Engineer: The target is an ABM domain-containing protein from an Actinomycetes bacterium: MESFYLIATIKPRHDKVVEAKEALRTLVAATKAEPGCEVYDLVFGTGGFEGAGSMDAGDWLMIERWASRVAWDAHMESAHVKHLSSIQKDFLREPSQLRFYTVN

The starting binder is a nanobody: QVQLQESGGGLVQAGGSLRLSCAASGRTFSTYYMGWFRQAPGKEREFVATITPSGRSTYYTDSVKGRFTISRDNAKNTVYLQMNSLKPDDTAVYYCAATEGWAFGSDDPSWYDYWGQGTQVTVSS

Co-folded model of the target and the binder:
């Protein structure tokens, strides 16, 4: 499989926003150093403009682009992803949902 | 419209072996963490094992380490649990579970989005 985009939902606990941002910033820094990581951006909802919102309040996305499935598989086996998995319940209220997209 | 279906349960003598299978239909699970849980009568559902999307990393509850092996075949969209050296305490309904999220090492059933209906394993003494 060639390169692809991945959008992951991120649902922080409402009383743990600071902790969630810190943990995810650490994940972002380590992930950007991985071979085949082309995009890895944590993005936050703005609540929309003039009432034209795009997300539930307080929910975030990770916008990702990977050079290959092999690179993404290696990412999912990495120490930094495994570490996040071990602590994520402390600051996320739900597991992330992943959506995969190709580019034409 | 995702369905998980366990099979391979049954009655076995202590010390015996069984292999459980979990077939996914409706969509491919090659990008999902998969896991096995079990529930004995009168007890809460407990974590048994989990496996990464690629199948390279596994995590087990302490009571099954060295006896149980989780594996997956992404081409067949199937997850397995090989259970060796079975004990009466392993008697339970075994459930296959799946999540898209980062669930490696997760022993919490609430983190899994999809569940099978279960298969009974009974270990006689």
């Amino acid at each position: 499989m060639e390169s692809f985009y991945l959008i992951a939902t991120i649902k922080p606990r409402h009383d743990k926003v600071v902790e969630a941002k810190e943990a995810l910033r650490t994940l972002v820094a380590a992930t950007k150093a991985e071979p085949g990581c082309e995009v890895y951006d944590l993005v936050f909802g703005t609540g929309g403009f003039e009432g034209a919102g795009s997300m539930d309040a307080g929910d975030w996305l990770m916008i990702e682009r990977w050079a290959s499935r092999v690179a993404w598989d290696a990412h999912m086996e990495s120490a930094h992803v495994k570490h996040l998995s071990s602590i994520q319940k402390d600051f996320l209220r739900e597991p992330s949902q992943l959506r995969f997209y190709t580019v034409n | 419209q995702v369905q998980l279906q366990e099979s391979g349960g049954g009655l076995v003598q202590a010390g015996g072996s069984l292999r459980l299978s979990c077939a996914a239909s409706g969509r491919t699970f090659s990008t999902y963490y998969m896991g096995w849980f079990r529930q004995a009568p009168g007890k809460e559902r407990e974590f048994v094992a989990t496996i990464t999307p690629s199948g390279r990393s596994t995590y087990y509850t302490d009571s099954v380490k060295g006896r149980f092996t989780i594996s997956r075949d992404n081409a067949k969209n199937t997850v397995y649990l090989q259970m060796n050296s079975l004990k009466p305490d392993d008697t339970a309904v075994y459930y296959c579970a799946a999540t898209e999220g980062w669930a490696f090492g997760s022993d919490d059933p609430s983190w899994y989005d999809y569940w099978g209906q279960g298969t009974q394993v009974t270990v006689s003494s």

Where does it sit?

Analyst: Across a helical stretch of the target, R69 to K89, and the adjoining loop and strand, L92 to F100. Numbering is sequential along each chain, not by an antibody scheme. All structures and effects on binding here are computed estimates, not measurements.

Engineer: Binder W102, in CDR3, lies against target L27, M76, V81, L84 and S85. Does W102F make the binder stick better?

Analyst: Yes, predicted binding improves, and this becomes the working design. Phenylalanine keeps all those contacts except L27, so a smaller ring probably fits more easily.

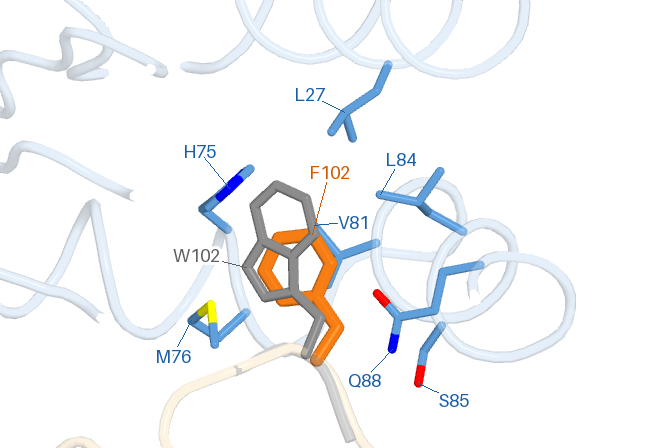
W102F near target M76, V81 and L84, with the old side chain gray, the new one orange and target residues blue. Here and below, any dashes link polar atoms that lie close in one sampled model; the text follows the consensus of the predictions, so the two can differ.

Engineer: P53, in CDR2, rests on target W72 and M76. Should I expect P53W to boost binding?

Analyst: No, expect a steep decline. No reliable pose emerges, perhaps because the loop needs proline's compact, rigid ring.

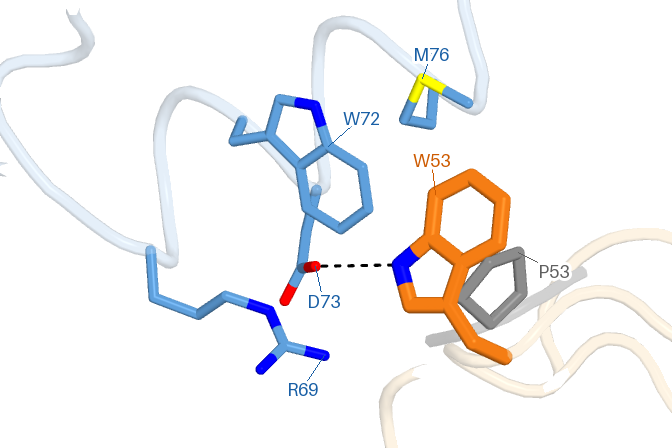
P53W with target R69, W72, D73 and M76.

Engineer: F102 touches target M76, V81, L84 and S85. Can I order F102L without worrying about losing binding?

Analyst: Yes, binding should improve, so we carry it forward. Leucine keeps target L84 and shifts toward A8, I10 and M62. A smaller, flexible hydrophobic side chain may settle in more readily.

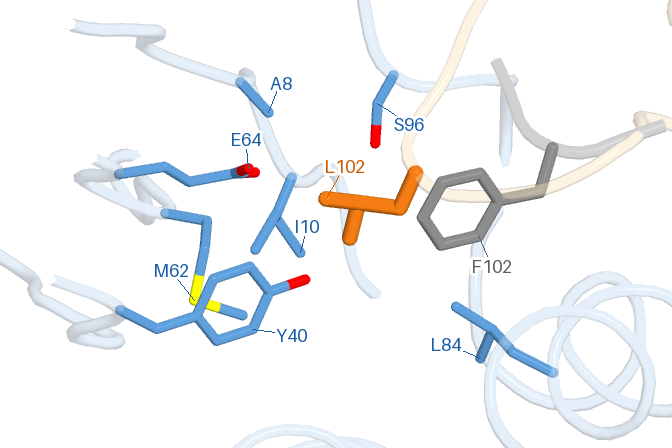
F102L, with the old binder laid onto the new pose, near target A8, I10, M62 and L84.

Engineer: G55, in CDR2, only grazes target E77. Does G55V help?

Analyst: No, predicted binding is much worse, with no dependable pose. The turn may need a backbone shape that glycine adopts easily.

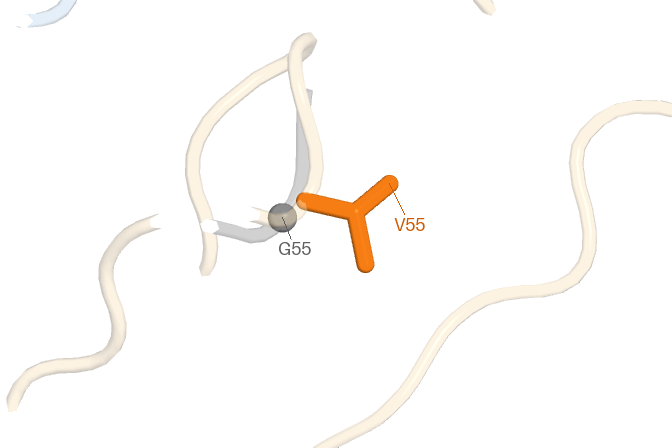
G55V, with no target residue close enough to draw.

Engineer: P53 now touches just target W72. Should I expect a boost from P53L?

Analyst: No, expect a large drop. The binder has no convincing placement, which suggests hydrophobicity cannot replace proline's shape.

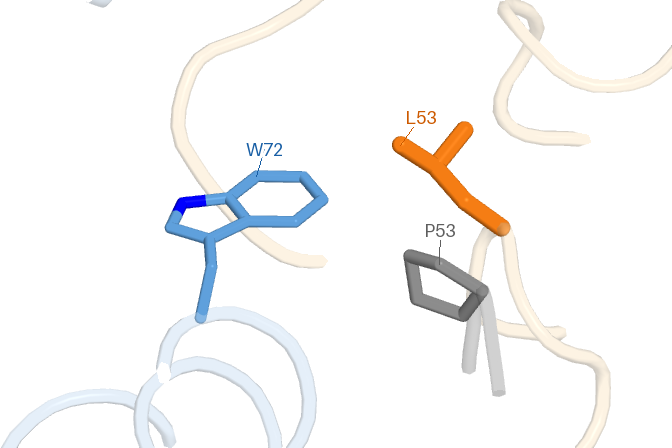
P53L beside target W72.

Engineer: In CDR3, E100 touches target Q97 and hydrogen-bonds to the L98 backbone, A103 meets target L84 and S85, and D113 brushes target P95. Can I safely order E100Q+A103N+D113H?

Analyst: Yes, binding should improve, and all three join the working design. Q100 keeps the L98 bond, N103 makes a backbone hydrogen bond to target S85, and H113 rests on target P95. Binder L102 shifts back to target M76 and V81. Shedding two negative charges near target E94 may help, but no single mutation can be credited.

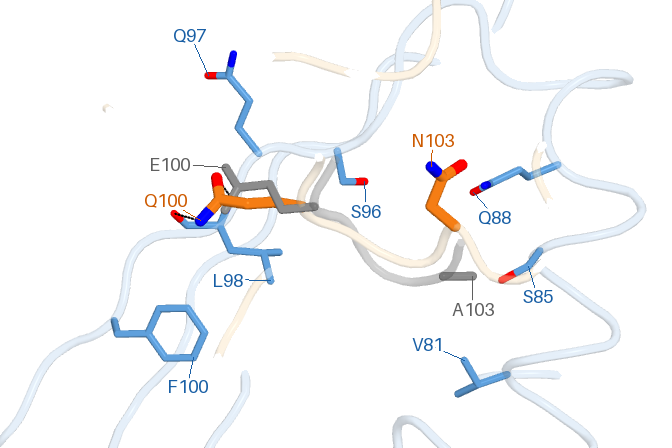
E100Q and A103N with target S85, Q88, Q97 and L98.

Engineer: G55 still skims target E77. Does G55K strengthen binding?

Analyst: No, predicted binding weakens. Lysine forms no salt bridge with E77, and binder P53 loses target W72, again suggesting the turn prefers glycine.

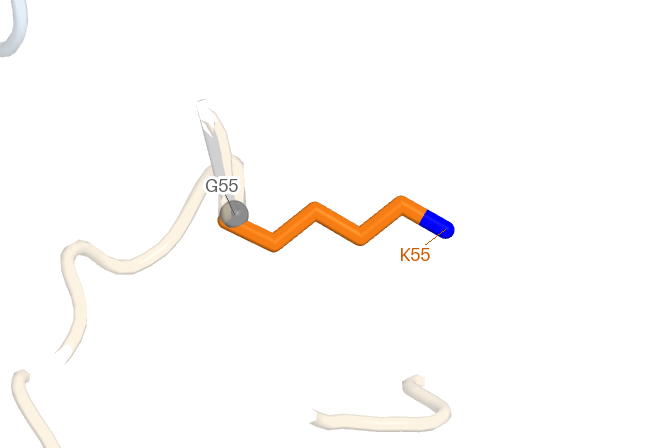
G55K, with no target residue within drawing range.

Engineer: T52 and S57 in CDR2 hydrogen-bond to target E77, S57 also to K82. W111 in CDR3 covers target Q88, K89, L92, E94 and P95. Should I expect gains from T52N+S57K+W111F?

Analyst: No, expect a severe decline, without a trustworthy pose. Losing two hydroxyls and shrinking a broad ring could each contribute.

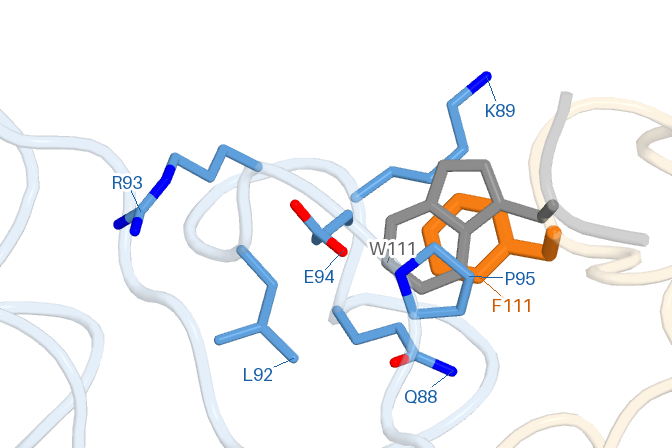
W111F with target Q88, K89, L92, E94 and P95.

Engineer: Q100 bonds to the target's L98 backbone, L102 touches target M76 and V81, and H113 meets target P95. Is Q100E+L102W+H113D safe to order?

Analyst: No, binding likely drops sharply. Tryptophan reaches more target residues, including I10, L24 and L27, while E100 keeps the L98 bond and D113 hardly reaches P95. The restored bulk, charges or both may be responsible; more contact need not mean a better fit.

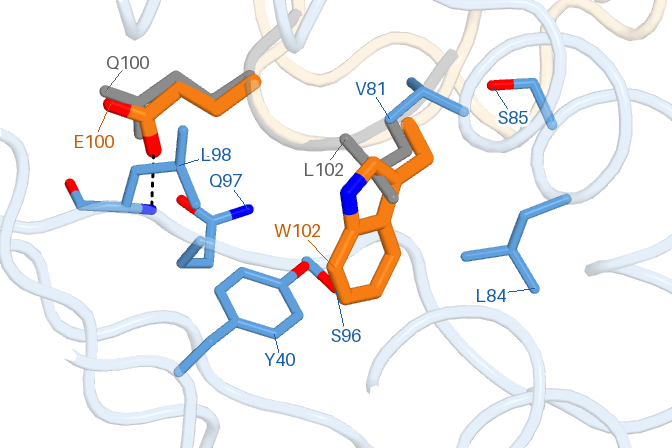
L102W and Q100E with target V81, L84, S85 and L98.

Engineer: Y33, in CDR1, leans on target M76. Does Y33F improve binding?

Analyst: No, it is predicted to be worse. The M76 contact survives, so the contacts don't explain the loss.

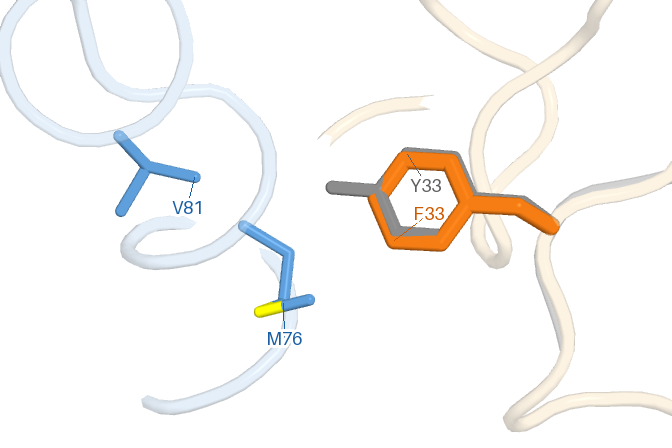
Y33F with target M76 and V81.

Engineer: S30 in CDR1 hydrogen-bonds to target R69. S54 in CDR2 touches target D73 and bonds to E77. F104 in CDR3 lies on target K82. Should I expect a boost from S30W+S54E+F104T?

Analyst: No, expect a large decline. W30 trades hydrogen bonds for packing on target R69, W72 and F100, and T104 leaves K82 for S85. E54 puts negative charge beside D73 and E77, so repulsion is plausible, though not isolated.

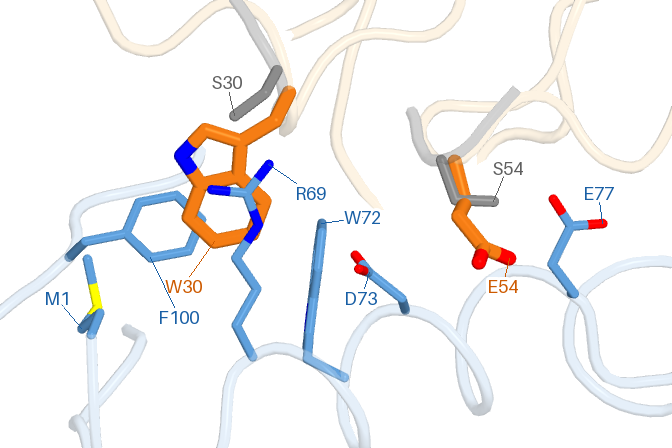
S30W and S54E with target R69, W72, D73 and E77.

Engineer: N103 has its backbone bond to target S85. Can I order N103D without losing binding?

Analyst: No, binding likely drops. Aspartate bonds to target Q88 instead, and binder L102 loses target V81. The charge may unsettle the loop.

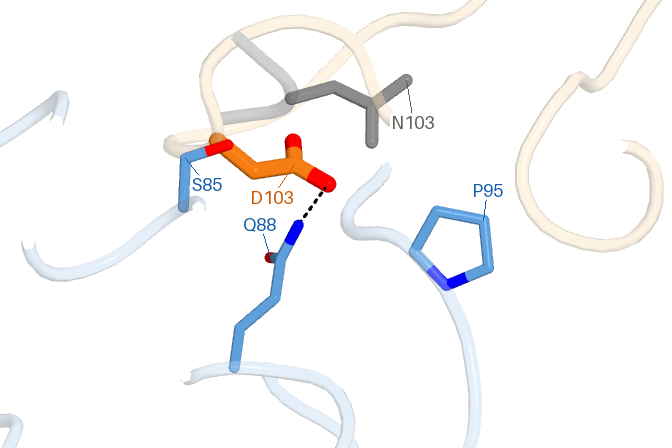
N103D with target S85, Q88 and P95.

Engineer: F104 lies along target K82, its backbone bonded to S85. Does F104R tighten binding?

Analyst: No, the prediction is weaker. Arginine keeps the bond but packs against S85 instead, and binder L102 loses target M76. Phenylalanine probably suits the lysine's hydrocarbon stem better.

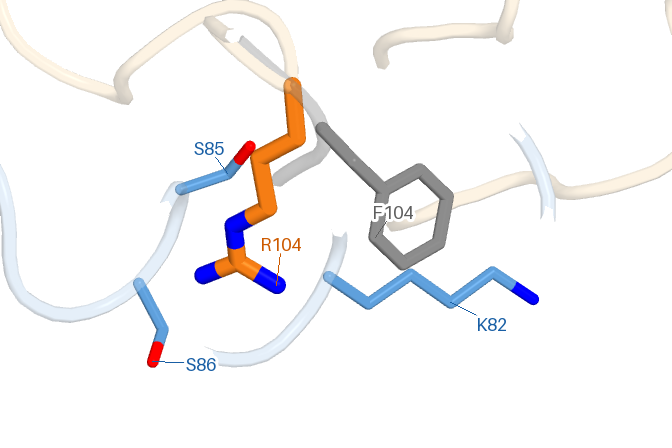
F104R with target K82, S85 and S86.

Engineer: D108, in CDR3, forms a salt bridge with target K89. Should I expect D108P to help?

Analyst: No, expect a decline. Proline still touches K89 but cannot pair with its charge, the likely cost.

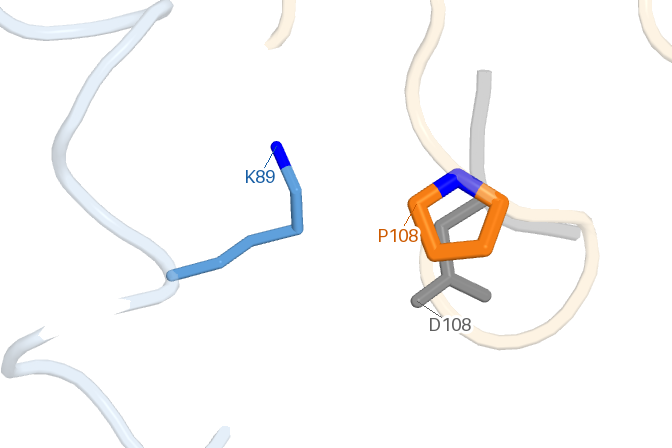
D108P beside target K89.

Engineer: S54 bonds to target E77, G101 in CDR3 lightly touches target M76, S96 and L98, and D108 pairs with target K89. Can I safely order S54N+G101K+D108G?

Analyst: No, binding likely falls steeply, and the pose is uncertain. The salt bridge is forfeited and lysine may crowd the target strand, but the effects can't be separated.

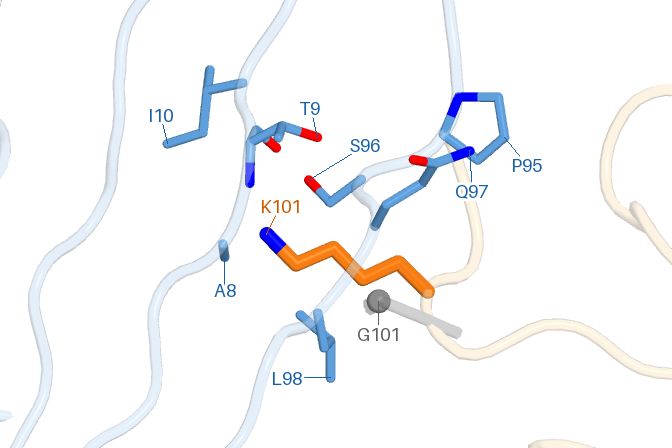
G101K, with the variant laid onto the earlier design's pose, near target I10, S96 and L98.

Engineer: S57 hydrogen-bonds to target E77 and K82. Does S57T make it stick better?

Analyst: No, modelled binding worsens. Both bonds remain and threonine adds packing on K82, but binder P53 loses target W72. The extra methyl may nudge CDR2.

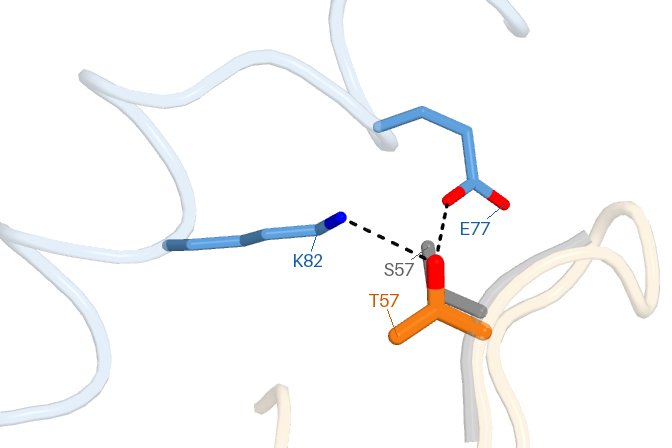
S57T with target E77 and K82.

Engineer: P53 sits against target W72. Should I expect a boost from P53Y?

Analyst: No, expect a major decline, even though tyrosine reaches target W72, M76 and L98. Every replacement tried here fares badly, pointing to proline's role in shaping the loop.

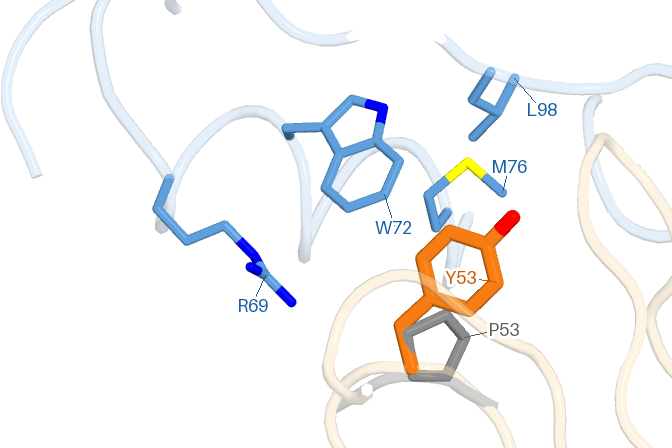
P53Y with target W72, M76 and L98.

Engineer: G55 grazes target E77, G101 skims target M76, S96 and L98, and F104 touches target K82. Is G55A+G101N+F104Y safe to order?

Analyst: No, binding likely drops a long way. A55 gains nothing, N101 meets target P95, Y104 leaves K82, and binder Q100 loses its bond to target L98. Replacing two glycines may distort both loops, though blame can't be assigned.

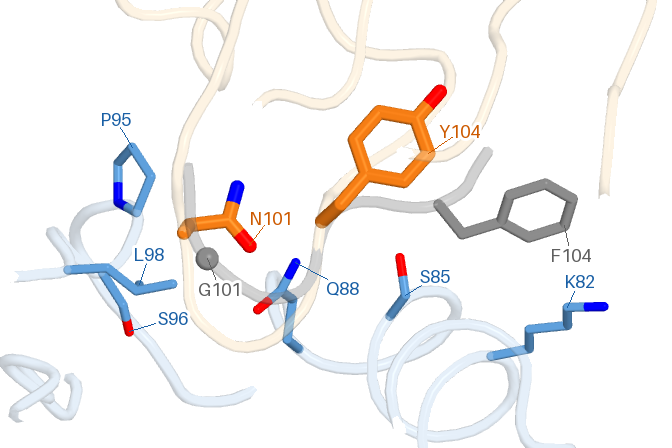
G101N and F104Y with target K82, S85, P95 and L98.

Engineer: T31 in CDR1 touches target W72 and F100, T52 bonds to target E77, and F104 lies on target K82. Does T31Y+T52S+F104P improve binding?

Analyst: No, predicted binding is far worse. Y31 adds target R69, S52 keeps the E77 bond but loses its packing, and P104 loses both K82 and the backbone bond to target S85. Proline's missing backbone hydrogen is one possible cause.

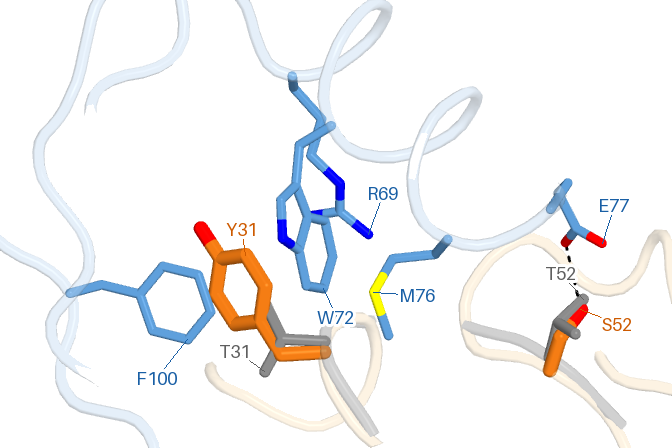
T31Y and T52S with target R69, W72, E77 and F100.

Engineer: Which design comes out best?

Analyst: The one with E100Q+W102L+A103N+D113H. It is predicted to bind far better than the start, with a confidently modelled interface: QVQLQESGGGLVQAGGSLRLSCAASGRTFSTYYMGWFRQAPGKEREFVATITPSGRSTYYTDSVKGRFTISRDNAKNTVYLQMNSLKPDDTAVYYCAATQGLNFGSDDPSWYHYWGQGTQVTVSS

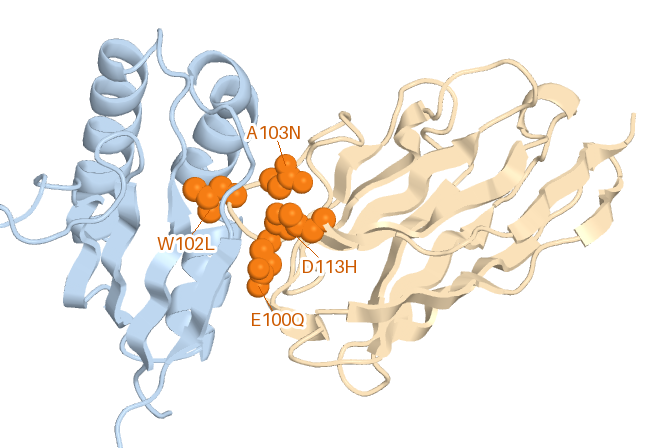
The final complex, target pale blue and binder pale orange, with side chains that differ from the start as orange spheres.

Engineer: So what does this target want from a binder?

Analyst: In CDR3, the predictions favor a modest hydrophobic side chain at 102, leucine over either aromatic tried, against target M76 and V81. They favor phenylalanine at 104 on target K82, aspartate at 108 for target K89, and Q100, N103 and H113 as a set. Binder W111 supplies broad packing from target Q88 to P95, though it is never changed alone.

In CDR1 and CDR2, they favor keeping Y33 on target M76, P53 on target W72 and glycine at 55. Small hydroxyl side chains at 52, 54 and 57 hydrogen-bond to target E77, while binder S30 and T31 hold the target's R69 and W72 end.

They argue against added bulk in CDR2 and negative charge at 103. Less certainly, since these changes come in groups, they disfavor an acid facing target D73 and E77, and any side chain at binder position 101.